# Substitutions in a minibinder against a bacterial plasmid stabilization system protein

Target, a bacterial plasmid stabilization system protein: MKPLAWRPQARIDRQKEVRHYRDHAGPSVAQRLVDASWKALEQVRRDPAIGSPRIGELIEIPGLRSWRVAAFPLIWFYFERADCIDVVRLLGERQDILSIFGEEGGVT

Starting minibinder: MSEHEAALERFRAQLRARFRRERGGLEPLRALLRTPAGQRFMRKVESKSAAEIDANAESYVDQFEEYYIVELER

Here is the predicted structure of the unmutated complex.
Amino acid sequence: MKPLAWRPQARIDRQKEVRHYRDHAGPSVAQRLVDASWKALEQVRRDPAIGSPRIGELIEIPGLRSWRVAAFPLIWFYFERADCIDVVRLLGERQDILSIFGEEGGVT
Amino acid sequence: MSEHEAALERFRAQLRARFRRERGGLEPLRALLRTPAGQRFMRKVESKSAAEIDANAESYVDQFEEYYIVELER
């Protein structure tokens, strides 16, 4: 299996969501989020093609795939590279994904 | 020292370095390892092969830090 490679913003995204759920839903829910978010990435590592290319196609970022965290409204965004899974972002389902990736410019 | 023990020690060193840098010392890590969540995850890491431990050490360290955020950070 390919290793994960973390963009700085992806790590920031997850810690922000962990703190958010801890503060608003309690430590038990936040722990379930931590576990589910890592299980989602394990699934991606086992089969990188499992994530949908649909959002990447819509926002014109070729190769960008998305995979939802089970039971939470959160989506991992990643690329499969030759030697790693390039973890780009963890975003909420209802966030303005096009604007977010537009602001970052050159996500690829 | 076995290859597995060597990989675990490399992982533990990375974990200590992260907590020294981000959390101001090793007491936060010791506190986390007294919790059921910290103990459970350490056993999970210990169950991995040497190759898996070395390849995934950064991610496992991140997971420990996240468990710390959930359980103890305020």

All structures and binding outcomes below are computed predictions, not measurements.

## Design 1

Binder E65, in helix 4, only grazes target Q15. Is the binder with E65->K weaker or stronger than its parent, the best design so far (here the starting sequence)?

Result: Predicted weaker. K65 still only grazes Q15, while binder N56 loses its hydrogen bond to target R45. Added positive charge may suit this arginine-rich surface poorly.

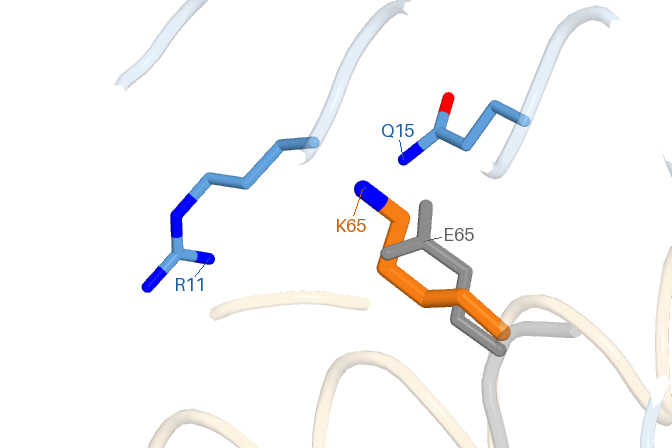
E65->K beside target R11 and Q15, with the old side chain gray, the new one orange and target residues blue. Only one of the repeated predictions is pictured each time, with dashes for its possible hydrogen bonds; a bond that most other predictions lack is treated as absent in the text.

## Design 2

Imagine a binder differing from the parent only by N56->Q/D62->T/I69->E. In the parent, N56 hydrogen-bonds to target R45, D62 pairs with target R11 and rests against W38, and I69 covers target Q15, V18 and R19. How would affinity compare?

Result: Much lower predicted affinity. Q56 stays against R45, T62 replaces the salt bridge with a hydrogen bond, and E69 keeps only a backbone hydrogen bond to target R22. Lost packing may contribute, but no single substitution can be blamed.

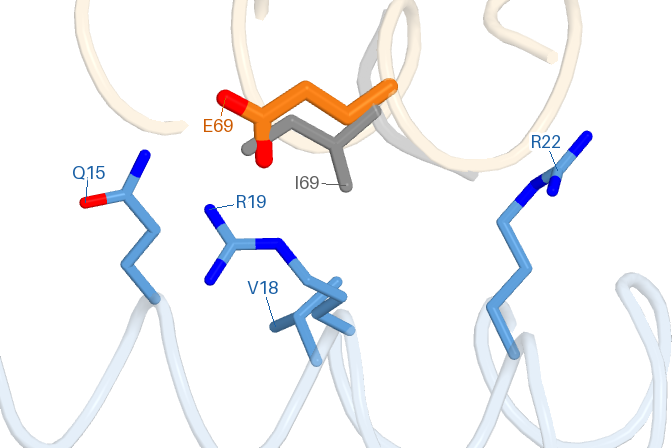
I69->E among target Q15, V18, R19 and R22.

## Design 3

Binder E71, in helix 4, makes marginal contact with target Q31. How does E71->L stack up against the parent?

Result: Ahead in predicted binding, so it becomes the parent. L71 also hardly reaches Q31, though binder E58 now lies against target R11. The local contacts do not explain the gain.

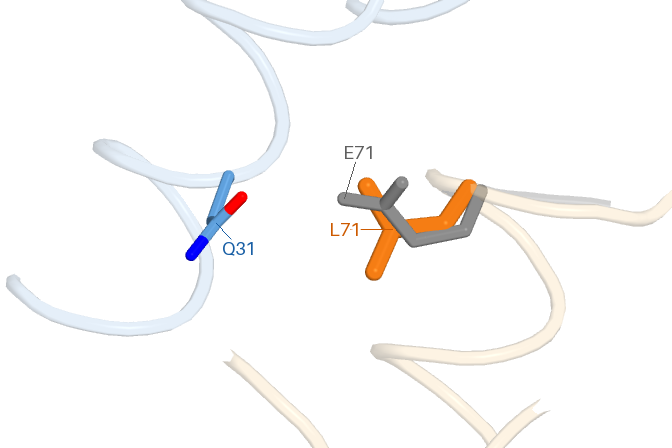
E71->L near target Q31.

## Design 4

In helix 4, binder E52 forms a salt bridge with target R45, and binder Q63 leans on target W38. Can E52->Q/Q63->E be regarded as beneficial?

Result: No, it is predicted to be strongly detrimental. Q52 has no lasting contact, and E63 keeps W38 but puts a negative charge near target D35. Both the lost attraction and the new repulsion plausibly contribute.

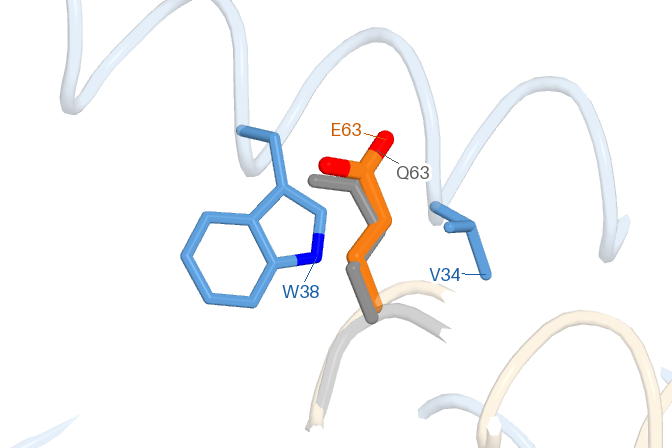
Q63->E beside target V34 and W38.

## Design 5

Binder I69 lies across target Q15, V18 and R19, while binder E73, in the following loop, forms salt bridges with target R19 and R22. Is I69->Y/E73->Q likely to gain or lose affinity?

Result: A large loss is predicted. Y69 contacts V18, R19 and R22 and hydrogen-bonds to R19, but Q73 makes only a backbone hydrogen bond to R22. The missing salt bridges, the bulkier ring or both could be responsible.

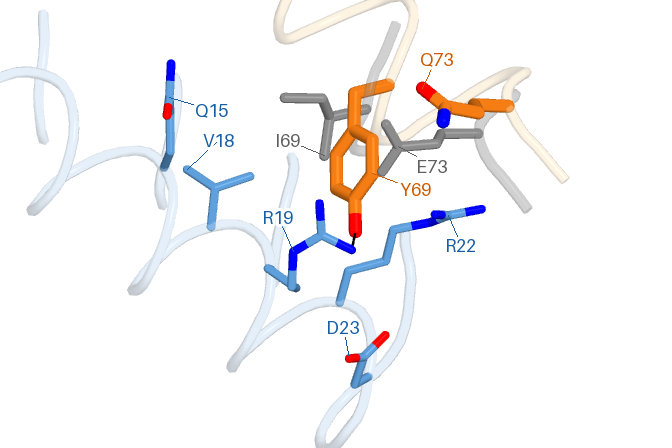
I69->Y/E73->Q with target Q15, V18, R19, R22 and D23.

## Design 6

Midway along helix 4, binder F64 has no consistent target contact. Binder E66 forms a salt bridge with target R14, touches V34 and hydrogen-bonds to W38. Weaker or stronger: the binder with F64->L/E66->D?

Result: Predicted stronger, and both substitutions join E71->L in the parent. D66 keeps the same partners and L64 stays off the target, while some contacts elsewhere lapse, including binder E52's salt bridge. The shorter acid may fit better, or leucine may improve the binder's own packing; the contacts cannot decide.

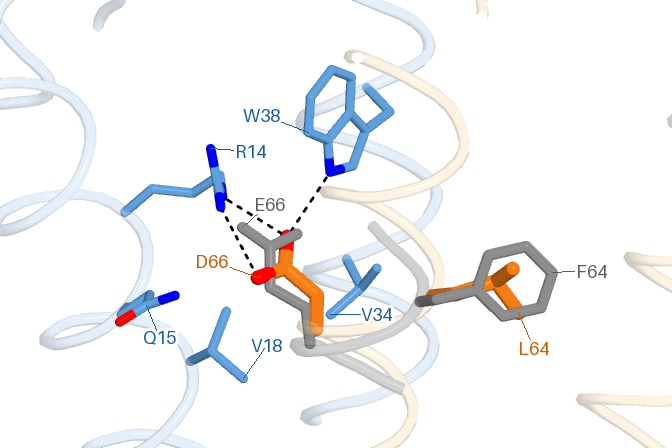
F64->L/E66->D with target R14, Q15, V18, V34 and W38.

## Design 7

Binder V70, late in helix 4, nestles against target P27, A30 and Q31. If the only change is V70->E, how does affinity compare with the parent's?

Result: Far lower, by prediction. No reliable binding arrangement emerges, so the new contacts are unknown. A longer, charged side chain probably suits this close, largely nonpolar patch poorly, since burying a carboxylate strips away its water.

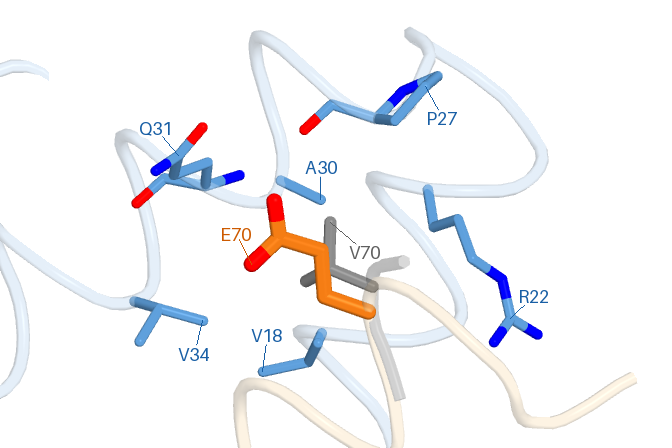
V70->E amid target V18, R22, P27, A30, Q31 and V34.

## Design 8

Binder E58, in helix 4, now forms a salt bridge with target R11, and binder V70 meets target P27, A30 and Q31. How does E58->Q/V70->Y stack up against the parent?

Result: Far behind in predicted binding, and the binder cannot be placed with confidence. Tyrosine may be too large for position 70, although the effect of neutralizing E58 cannot be separated out.

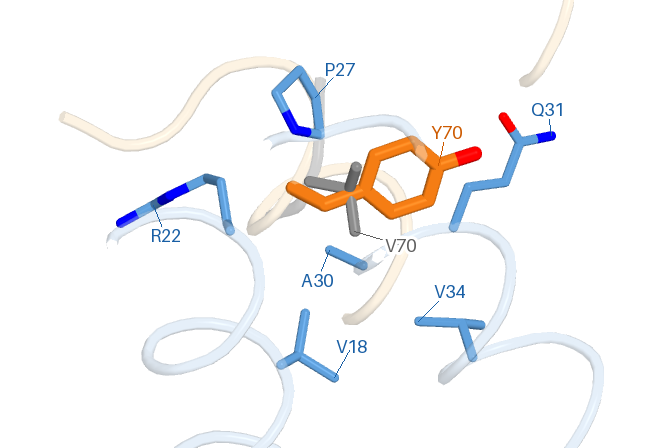
V70->Y amid target V18, R22, P27, A30, Q31 and V34.

## Design 9

E58->D shortens the binder acid that pairs with target R11. Is it beneficial for engaging the target?

Result: No, it is predicted to be inconsequential, and the parent stays. D58 scarcely reaches R11, but binder D62 packs against that arginine and binder S59 regains a hydrogen bond to target W6. The salt bridge at 58 seems dispensable, perhaps because neighbors compensate.

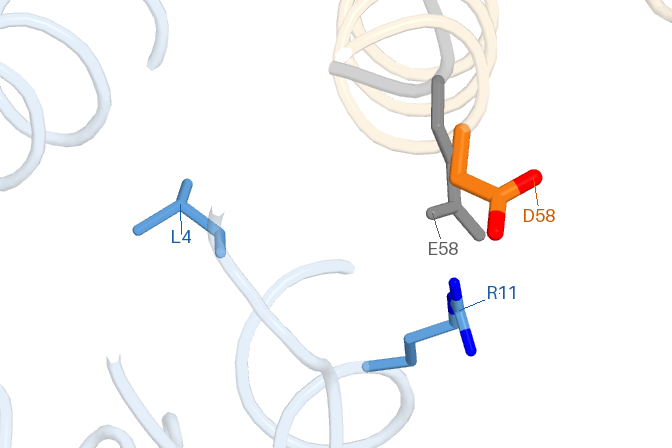
E58->D near target L4 and R11.

## Design 10

Binder D62 pairs with target R11 and touches R14 and W38, while binder I69 covers target Q15, V18 and R19. Is D62->L/I69->Q likely to gain or lose affinity?

Result: Likely neither; predicted affinity holds and the parent is kept. L62 gives up the salt bridge but packs against target W6, R11, R14 and W38. Q69 retains V18 and hydrogen-bonds to the backbone of Q15. New nonpolar contact may offset the losses, which include binder Y67's hydrogen bond to target D35.

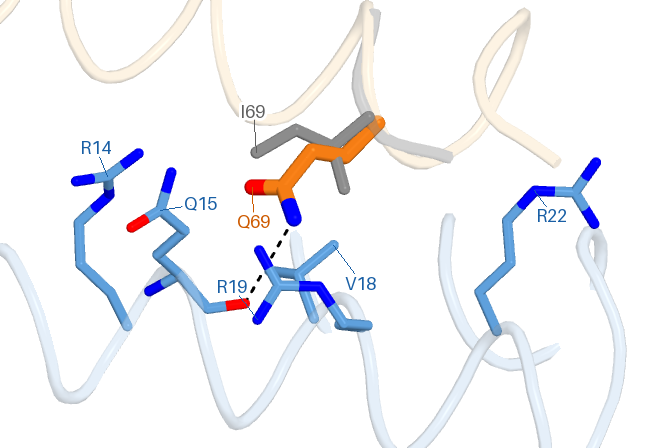
I69->Q with target R14, Q15, V18, R19 and R22.

## Design 11

Binder N56 hydrogen-bonds to target R45, D66 engages target R14, V34 and W38, and V70 sits against target P27, A30 and Q31. Weaker or stronger: the binder with N56->Y/D66->F/V70->Y?

Result: Predicted much weaker, with no trustworthy model of the complex. Three new aromatic rings may crowd the interface. Y70 also appears in design 8, making it a suspect, though neither design isolates it.

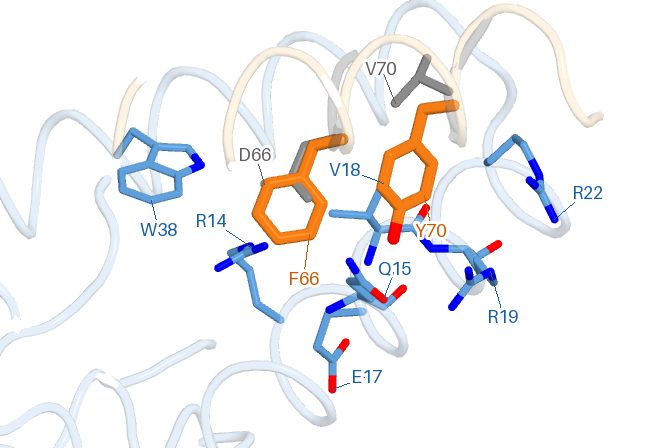
D66->F/V70->Y overlaid on the parent's pose, with target R14, Q15, V18, R19, R22 and W38.

## Design 12

Consider E65->T/D66->W/V70->M. In the parent, E65 lies at the interface's edge, D66 links target R14 and W38, and V70 occupies the patch around target A30. How would affinity compare?

Result: Much lower computed affinity. The binder's placement is too uncertain to assign contacts. Extra bulk at 66, 70 or both may hold helix 4 away from the target.

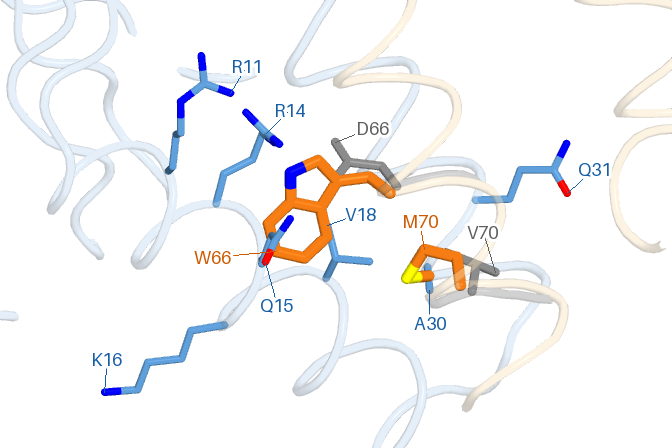
D66->W/V70->M overlaid on the parent's pose, with target R11, R14, Q15, V18, A30 and Q31.

## Design 13

Binder S2, in a loop, makes no persistent contact; R40, in helix 3, brushes target Q31; and V70 touches target P27, A30 and Q31. How does S2->T/R40->S/V70->A stack up against the parent?

Result: Ahead in predicted binding, and all three substitutions carry forward. Neither T2 nor S40 steadily touches the target. A70 contacts only A30, while binder L71 now reaches P27. Alanine may let the helix settle more comfortably, although removing R40's charge could also help; none is tested alone.

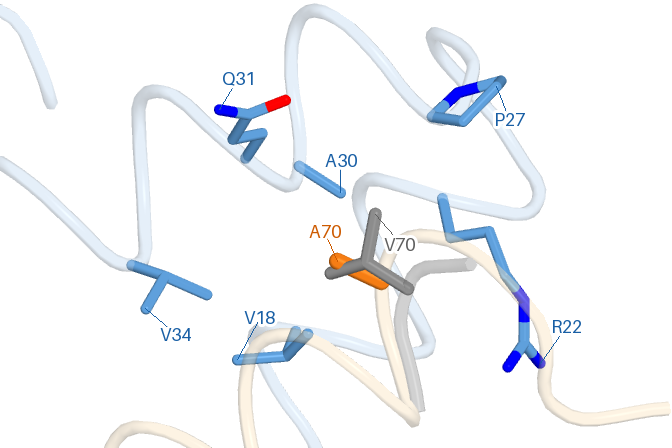
V70->A amid target V18, R22, P27, A30, Q31 and V34.

## Design 14

Binder Q63 rests on target W38, while binder D66 hydrogen-bonds to that tryptophan and pairs with target R14. Can Q63->S/D66->M be regarded as beneficial?

Result: No, predicted binding is about the same, and the parent stays. M66 packs against target R14, Q15 and V34, S63 hydrogen-bonds to R14, and binder F41 reaches W38. These contacts may replace what the acid provides, suggesting that charge at 66 is not essential.

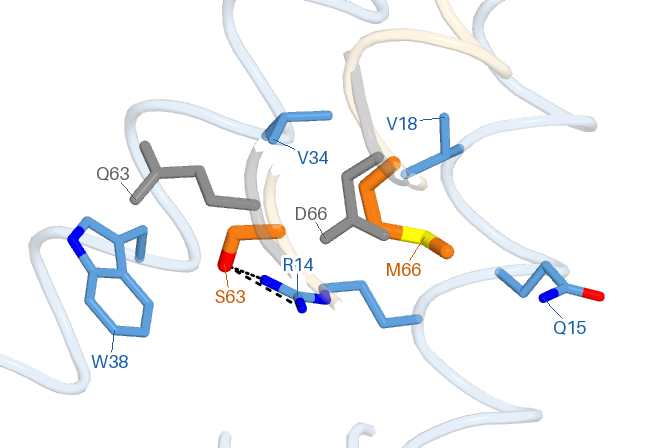
Q63->S/D66->M with target R14, Q15, V18, V34 and W38.

## Design 15

Binder Q63 touches target W38, and binder Y67, a helical turn later, lies on target Q31 and V34 and hydrogen-bonds to D35. Is Q63->M/Y67->E likely to gain or lose affinity?

Result: It is predicted to lose affinity. M63 contacts V34 and W38. E67 keeps V34 and hydrogen-bonds to Q31, but brings its charge close to D35. As in design 4, repulsion from that aspartate is a plausible cause, though not an isolated one.

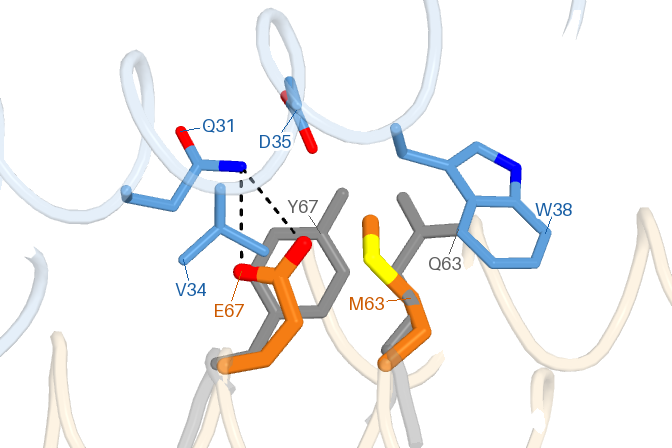
Q63->M/Y67->E with target Q31, V34, D35 and W38.

## Design 16

Binder N56 hydrogen-bonds to target R45, while binder D62 and D66 pair with target R11 and R14, respectively. Weaker or stronger: the binder with N56->D/D62->E/D66->E?

Result: Predicted weaker, despite extra salt bridges. D56 pairs with R45, E62 with both R11 and R14, and E66 with R14. The contacts do not explain the loss, though longer, more flexible acids may cost more to hold in place.

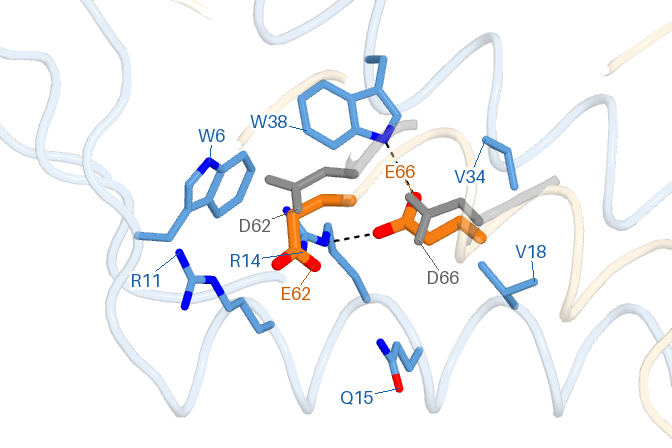
D62->E/D66->E with target W6, R11, R14, V18, V34 and W38.

## The overall best design

Design 13 ranks highest, with predicted binding far better than the start's. It carries S2->T/R40->S/F64->L/E66->D/V70->A/E71->L.

Its sequence: MTEHEAALERFRAQLRARFRRERGGLEPLRALLRTPAGQSFMRKVESKSAAEIDANAESYVDQLEDYYIALLER

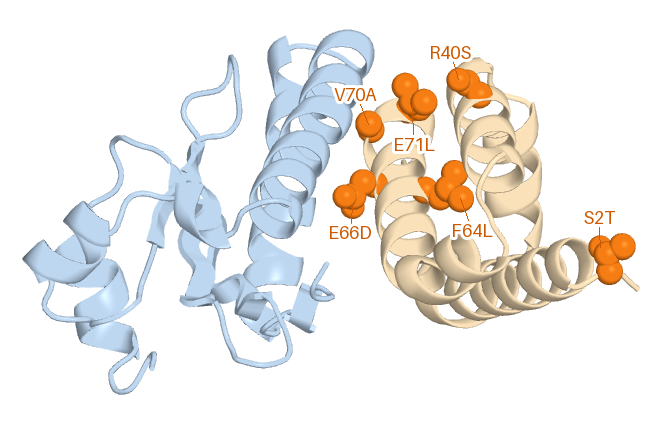
The final complex, with the target pale blue, the binder pale orange and side chains that differ from the start as orange spheres.

## What this target wants from a binder

The predictions favor a helix that meets the target's arginines with acids while packing against target V18, A30, V34 and W38. Aspartates at binder 62 and 66 serve target R11 and R14, although leucine at 62 and methionine at 66 each hold level alongside a second substitution. The best design also keeps neutral Q63 on target W38, Y67 hydrogen-bonded to target D35, nonpolar I69 over target V18, and acidic E73 beside target R19.

Binder position 70 appears to need a small nonpolar side chain, alanine or valine, and leucine is favored over glutamate at 71. The predictions argue against glutamate at 70 and lysine at 65. Less directly, from combined substitutions, they disfavor bulk at 70, aromatic rings at 66, glutamate or tyrosine at 69, and acids at 63 or 67 near target D35. Extra salt bridges alone do not ensure better predicted binding.